# A nanobody against a YARHG domain-containing protein

Our starting design is a 125-residue nanobody that gathers its three binding loops around one phenylalanine of its target, while CDR3 also lies along the neighbouring strands. That target is a YARHG domain-containing protein from Candidatus Accumulibacter.

Target sequence: MPRPSFFFLASSALIPCVAAPAAPPAGSFGFDWLRPSSARCSVISETALKDFRSCEYHADGTFGLRDPAFACRRNEKSEYLVYESKAACVRNLETMKANAP

Starting nanobody: QVQLQESGGGLVQAGGSLRLSCAASGRIDSTYLIGWFRQAPGKEREFVAAIVLINGGTKYVDSVKGRFTISRDNSKNTVYLEMNSLKPEDTAVYYCGARRFSFISPVTEKNYDYWGQGTQVTVSS

Modelled complex:
């Protein structure tokens, strides 16, 4: 008599470990703080994301800007702070402008 | 094109205070960050504190939090490091450095383009 084939569902629910994000998702909001005269919050497109050479995530903010953000280098003259919402982006841009000399 | 000059170092007893100054000149503007580093004999140069000139935001290494205060006077292009409750392990040559501000790797000395000559701080027990 043939044995019934059992397939074992290994109950190892390997939840995919999402590594800390290497870059913000498209549709995030950011400004180029290295161009302060023209800095304004804008939506970060897929094309803009591809232009970033590197990003660093700051979960607790830094340098007196308290909202979580990506710092994304584009080139020697361009670096974005990128936030998950427009409200966070505007709040941090306004804080940076208010403290400017 | 940025020149930095440290001053204010000296000999002080443990528990004492000193204020270091970093006077900046040349083509420096508010897009710069000024950082203090220190180097004890036989050790690598280590980050101490930094200040962003555009907004006054600060960062400190944990070992100096609550004891050291970094501040700026943009009218004099000068950054200060006020050191209180000094300990013998704070003994080092203190250097100020300047770089264009970046949120990426602000504690990494290799990212600083300009340096002062250093000022000696000696804390006796």
């Amino acid at each position: 008599m043939p044995r019934p084939s059992f397939f074992f569902l290994a109950s190892s629910a390997l939840i995919p470990c999402v590594a800390a994000p290497a870059a913000p998702p498209a549709g995030s909001f950011g400004f180029d703080w290295l161009r302060p005269s023209s800095a304004r919050c804008s939506v970060i497109s897929e094309t803009a994301l591809k232009d970033f050479r590197s990003c660093e995530y700051h979960a607790d903010g830094t340098f007196g800007l308290r909202d979580p953000a990506f710092a994304c280098r584009r080139n020697e003259k361009s670096e974005y702070l990128v936030y998950e919402s427009k409200a966070a982006c505007v709040r941090n841009l306004e804080t940076m402008k208010a403290n400017a000399p | 094109q940025v020149q930095l000059q440290e001053s204010g170092g000296g000999l002080v007893q443990a528990g004492g205070s000193l204020r270091l100054s970093c006077a900046a000149s040349g083509r420096i503007d508010s897009t710069y960050l000024i950082g203090w580093f220190r180097q004890a004999p036989g050790k690598e140069r280590e980050f101490v504190a930094a200040i962003v000139l555009i907004n006054g935001g600060t960062k400190y290494v944990d070992s100096v939090k609550g004891r050291f205060t970094i501040s700026r006077d943009n009218s004099k292009n000068t950054v200060y490091l006020e050191m209180n409750s000094l300990k013998p392990e704070d003994t080092a040559v203190y250097y100020c450095g300047a770089r264009r501000f970046s949120f990426i790797s602000p504690v990494t000395e290799k990212n600083y383009d300009y340096w002062g000559q250093g000022t000696q701080v000696t804390v006796s027990s």

Numbering runs sequentially along each chain, without an antibody scheme. Every structure and outcome we discuss comes from computer prediction, and none from a laboratory measurement.

The central phenylalanine is the target's Phe63, and the binder surrounds it with Leu33, Ala50, Val52, Lys59, Phe101, Phe103 and Pro106. Alongside, binder Ser102 hydrogen-bonds to target Glu79, and the backbone of binder Ser105 to target Glu56. Each candidate is made from the best design so far, the baseline, and compared with it.

## CDR3 along the target's strands

We begin with S102T, and the candidate ranks lower than the baseline. Threonine keeps the hydroxyl that Ser102 offers target Glu79, but adds a methyl branch, which may be hard to accommodate. That is an inference, because the candidate cannot be reliably placed on the target.

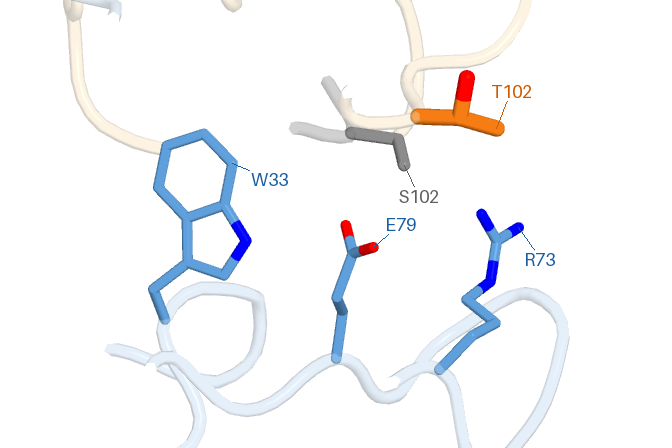
S102T beside target Trp33, Arg73 and Glu79, with the old side chain gray, the new one orange and target residues blue. Here and below, any dashes link polar atoms that lie close in one sampled model; some don't hold up in repeat predictions, and the text doesn't count them.

Next come F103L and S105G, which together rank about level, so the baseline stays. Binder Phe103 touches target Trp33, Thr62, Phe63, Leu65, Leu81 and Met96. Leucine is still hydrophobic, and glycine could still make the backbone bond to target Glu56. This may explain the tolerance, although the new contacts are uncertain.

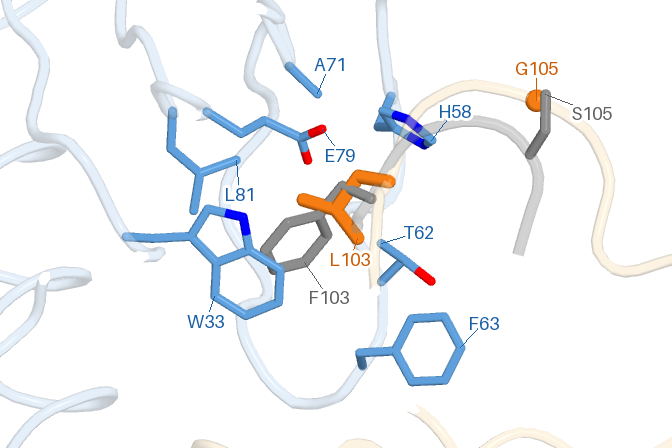
F103L and S105G among target Trp33, His58, Phe63 and Glu79.

## CDR2 and the Phe63 loop

With G57R, the nanobody is predicted to bind more weakly. Binder Gly57 only grazes target Phe63. We have no dependable placement for the arginine, but the loop may need glycine's small size or backbone freedom.

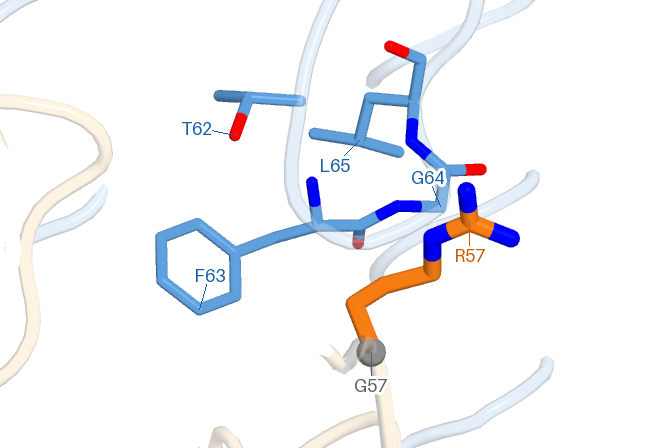
G57R laid onto the baseline pose, near target Thr62, Phe63, Gly64 and Leu65.

Now take T31S with V52L. This candidate ranks higher and becomes the baseline. Binder position 31, in CDR1, makes no consistent target contact before or after. At 52, both side chains rest against target Phe63, and the longer leucine may fit the ring more snugly. Since the edits arrive together, we cannot credit either alone.

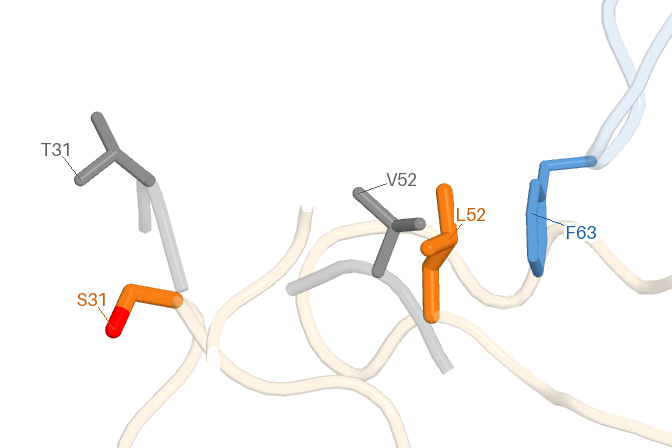
V52L and T31S, shown with target Phe63.

Pairing I54V with G57V gives a candidate that ranks far lower. In the baseline, Ile54 leans on target Pro101 and Gly57 skims target Phe63. One edit removes a carbon, while the other puts a branched side chain where there was none. With the new geometry unresolved, this pair alone cannot tell us which matters.

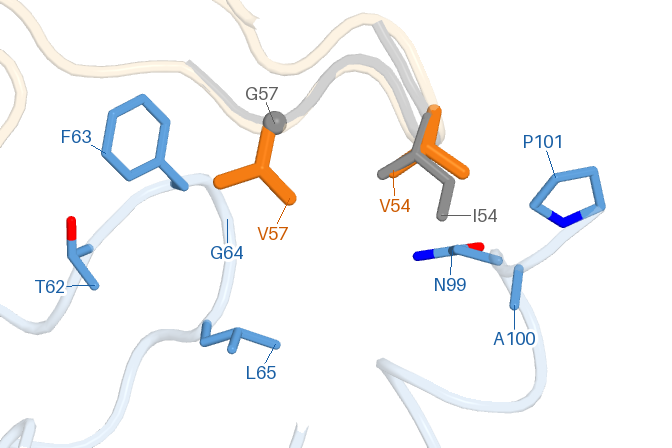
I54V and G57V laid onto the baseline pose, near target Phe63, Gly64, Asn99 and Pro101.

## Where CDR2 and CDR3 share the surface

Combine G57V with F103V, and predicted binding is much weaker. Valine has less reach than Phe103 across the target's hydrophobic patch, though we cannot trust any picture of its contacts here. Notice also that every candidate replacing Gly57 so far has ranked lower.

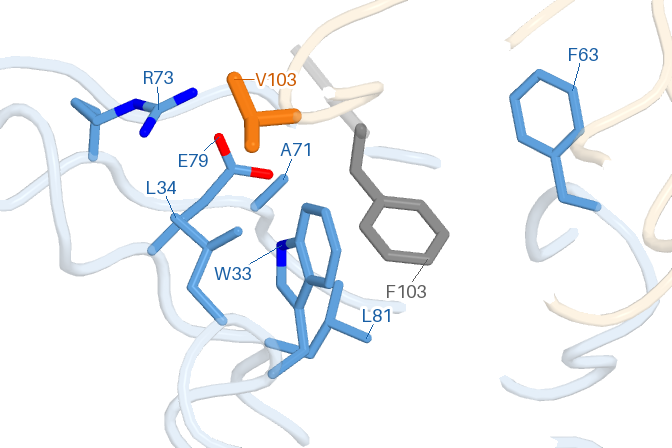
F103V laid onto the baseline pose, among target Trp33, Phe63, Glu79 and Leu81.

The candidate carrying L52V and I104S ranks lower. It restores the shorter side chain beside target Phe63, and removes an isoleucine that lies across target Glu56, Ala71, Cys72, Arg73 and Glu79. Even charged residues have carbon stems to pack against, and serine may cover these poorly. Its placement is uncertain, however, and either edit could be responsible.

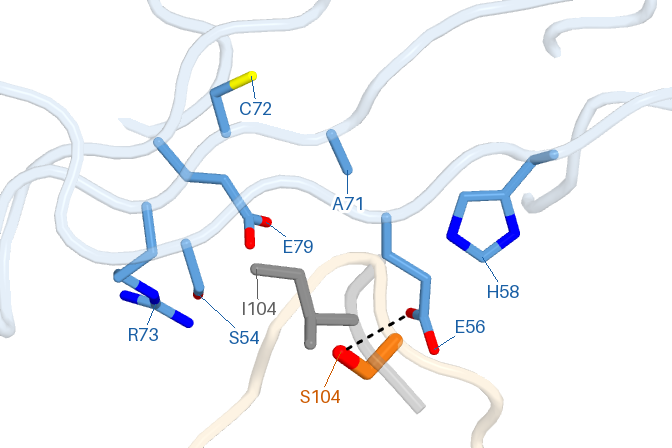
I104S facing target Glu56, Ala71, Cys72, Arg73 and Glu79.

What about I54V with F103V? The pair is predicted to bind more tightly, and both edits enter the baseline. Binder residue 54 exchanges target Pro101 for Trp33. Val103 keeps target Trp33, Thr62 and Phe63 and its backbone bond to Glu79, but gives up Leu65, Leu81, Met96 and the bond to His58.

The neighbours adjust too. Binder Leu52 now reaches target Trp33, and Asn55 hydrogen-bonds to the backbone of target Phe63. Binder Phe101 leaves Trp33 and gains a backbone bond to target Arg73, while Ile104 loses target Cys72 and Arg73. Perhaps the smaller pair lets the loops settle differently. Each edit fared badly alongside G57V, which now looks like the likely cause of those drops.

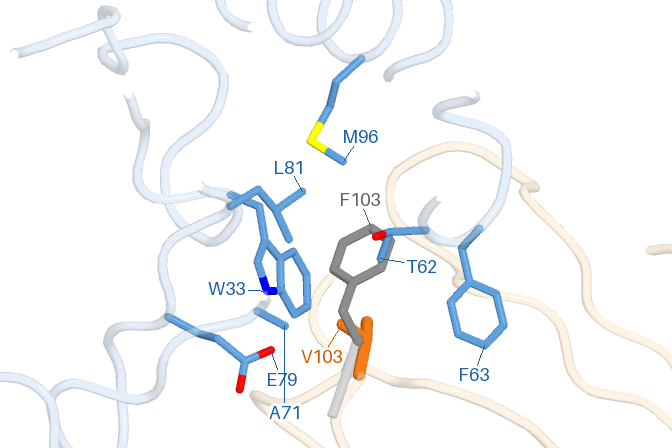
F103V with target Trp33, Thr62, Phe63 and Glu79.

## The loop bases and the Glu79 site

Y112G ranks far below this new baseline. Binder Tyr112 has no consistent contact with the target, so direct contacts do not explain the result. Its ring may support CDR3 from within the nanobody, which glycine could not do.

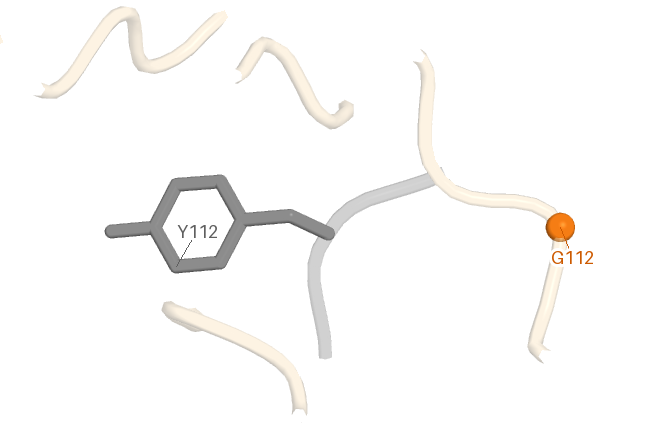
Y112G laid onto the baseline pose, with no target residue close enough to draw.

When I51L accompanies S102G, we get much weaker predicted binding. Binder Ile51 only brushes target Phe63, whereas Ser102 hydrogen-bonds to target Glu79. Glycine removes the hydroxyl and may loosen the loop, but the new contacts are unknown and the leucine could also contribute.

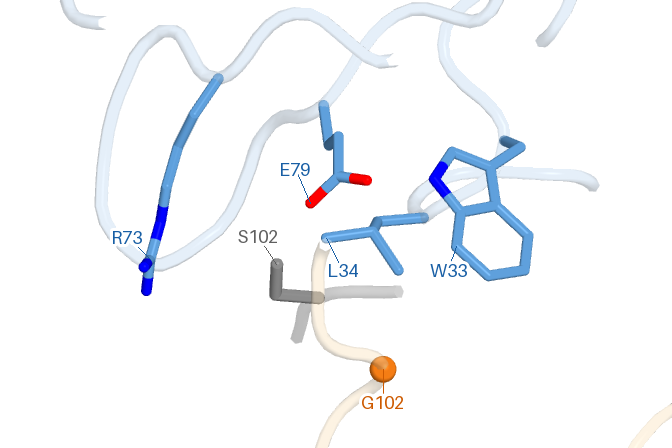
S102G near target Trp33, Leu34, Arg73 and Glu79.

G57A plus I104S ranks far lower. Gly57 now sits lightly against target Phe63 and Gly64, and Ile104 covers target Glu56, Ala71 and Glu79. No clear arrangement emerges for the candidate. Crowding at 57, lost packing at 104, or both would fit what we have seen.

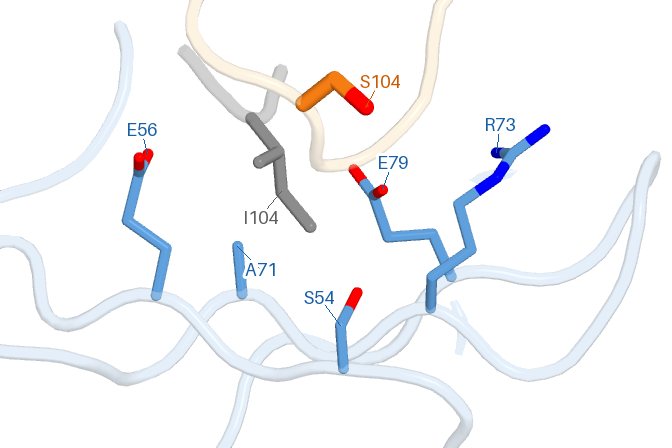
I104S laid onto the baseline pose, opposite target Glu56, Ala71 and Glu79.

On its own, S102N is predicted to bind much more weakly. Asparagine can donate hydrogen bonds, but we cannot tell whether it keeps the one to target Glu79. Taken with the threonine and glycine candidates, this suggests that the site favors both serine's hydroxyl and its compact shape.

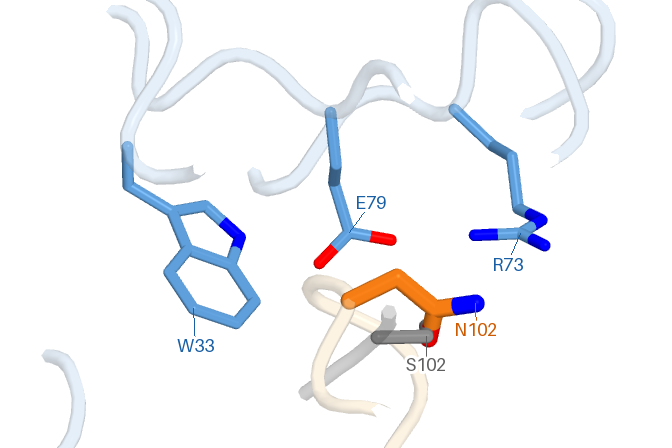
S102N laid onto the baseline pose, beside target Trp33, Arg73 and Glu79.

## The aromatic patch and its charged border

The edits L33F and V54L send the ranking far down. Binder Leu33 touches target Phe63, and binder Val54 touches target Trp33. Both replacements stay hydrophobic but grow, so crowding around these rings is plausible, though we lack a reliable structure to show it.

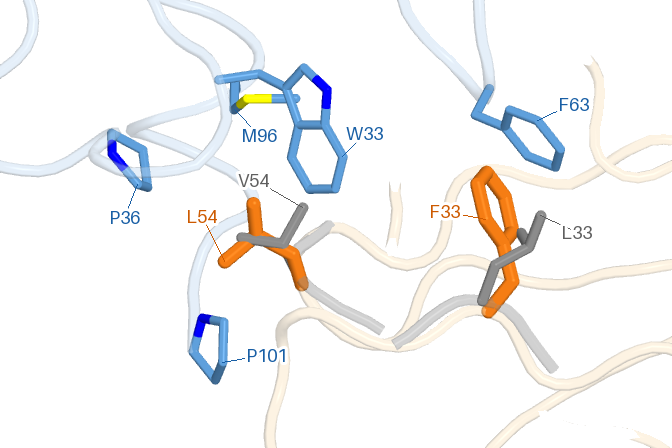
V54L and L33F laid onto the baseline pose, near target Trp33, Phe63 and Met96.

For I104E, predicted binding is far weaker. Ile104 lies against target Ala71 and two acids, Glu56 and Glu79. The new side chain's position is uncertain, but another negative charge would probably be repelled there, and would offer less hydrophobic surface.

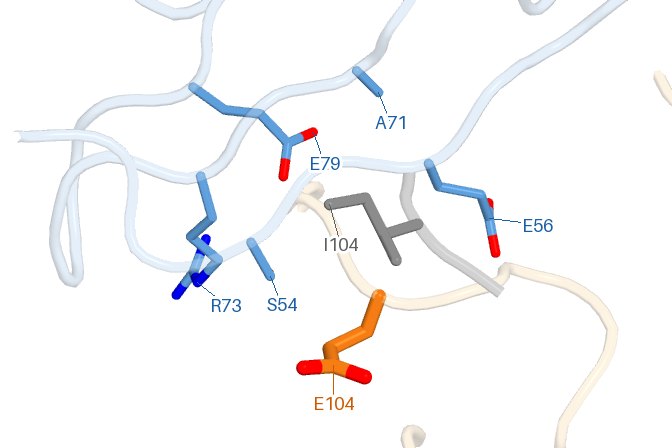
I104E laid onto the baseline pose, facing target Glu56, Ala71, Arg73 and Glu79.

G57Y together with F101L ranks much lower. In the baseline, Phe101 meets target Leu34, Glu76 and Lys77, with its backbone bonded to Arg73. We cannot say what leucine retains. Tyrosine, meanwhile, replaces the glycine beside target Phe63 and Gly64, so the drop need not mean that position 101 requires a ring.

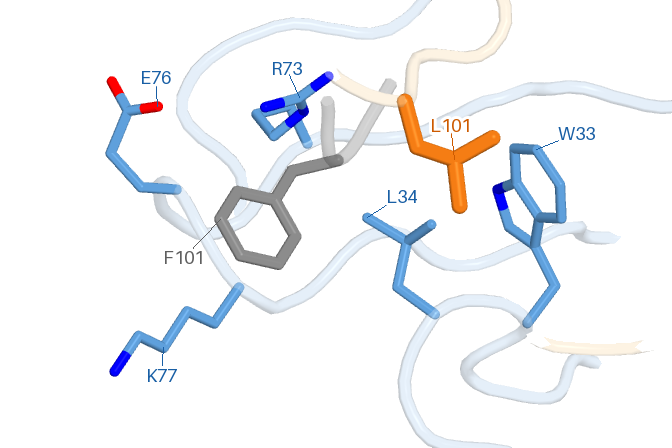
F101L among target Leu34, Arg73, Glu76 and Lys77.

The single edit F101D ranks higher and is carried forward. Asp101 keeps the contact with target Leu34 and the backbone bond to Arg73, while those with Glu76 and Lys77 disappear. A small acid may suit this charged border better than a large hydrophobic ring. Target Arg73 and Lys77 could provide some attraction, although no salt bridge is modelled.

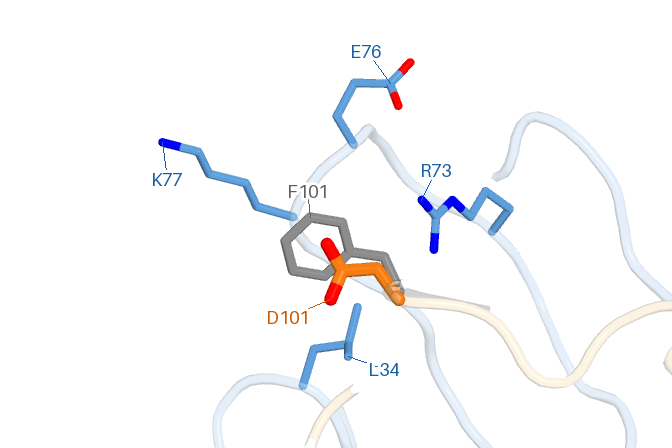
F101D among target Leu34, Arg73, Glu76 and Lys77.

## The whole interface

The best design carries T31S, V52L, I54V, F101D and F103V. It ranks far higher than the start, and its interface is predicted with moderate confidence.

Final nanobody: QVQLQESGGGLVQAGGSLRLSCAASGRIDSSYLIGWFRQAPGKEREFVAAILLVNGGTKYVDSVKGRFTISRDNSKNTVYLEMNSLKPEDTAVYYCGARRDSVISPVTEKNYDYWGQGTQVTVSS

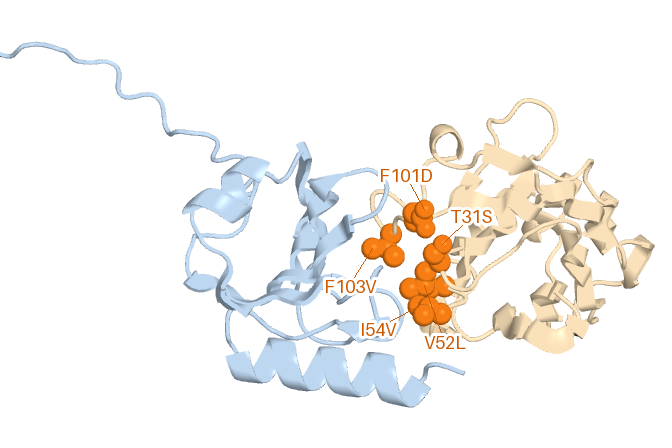
The final complex, with the target pale blue, the binder pale orange and side chains that differ from the start as orange spheres.

So what does this target want? Around its Phe63 and Trp33, the predictions favor modest hydrophobic side chains: binder Leu33, Ala50, Leu52, Val54, Val103 and Pro106, joined by packing from Lys59 and a hydrogen bond from Asn55. Along its strands, they favor a serine at 102 for target Glu79, a hydrophobic isoleucine at 104, and backbone hydrogen bonds from 101, 103 and 105. In this setting, aspartate is preferred over phenylalanine at 101.

They also favor keeping binder Gly57 and Tyr112, however little these touch the target. They argue against replacing Ser102, putting an acid at 104, or enlarging binder positions 33 and 54 together.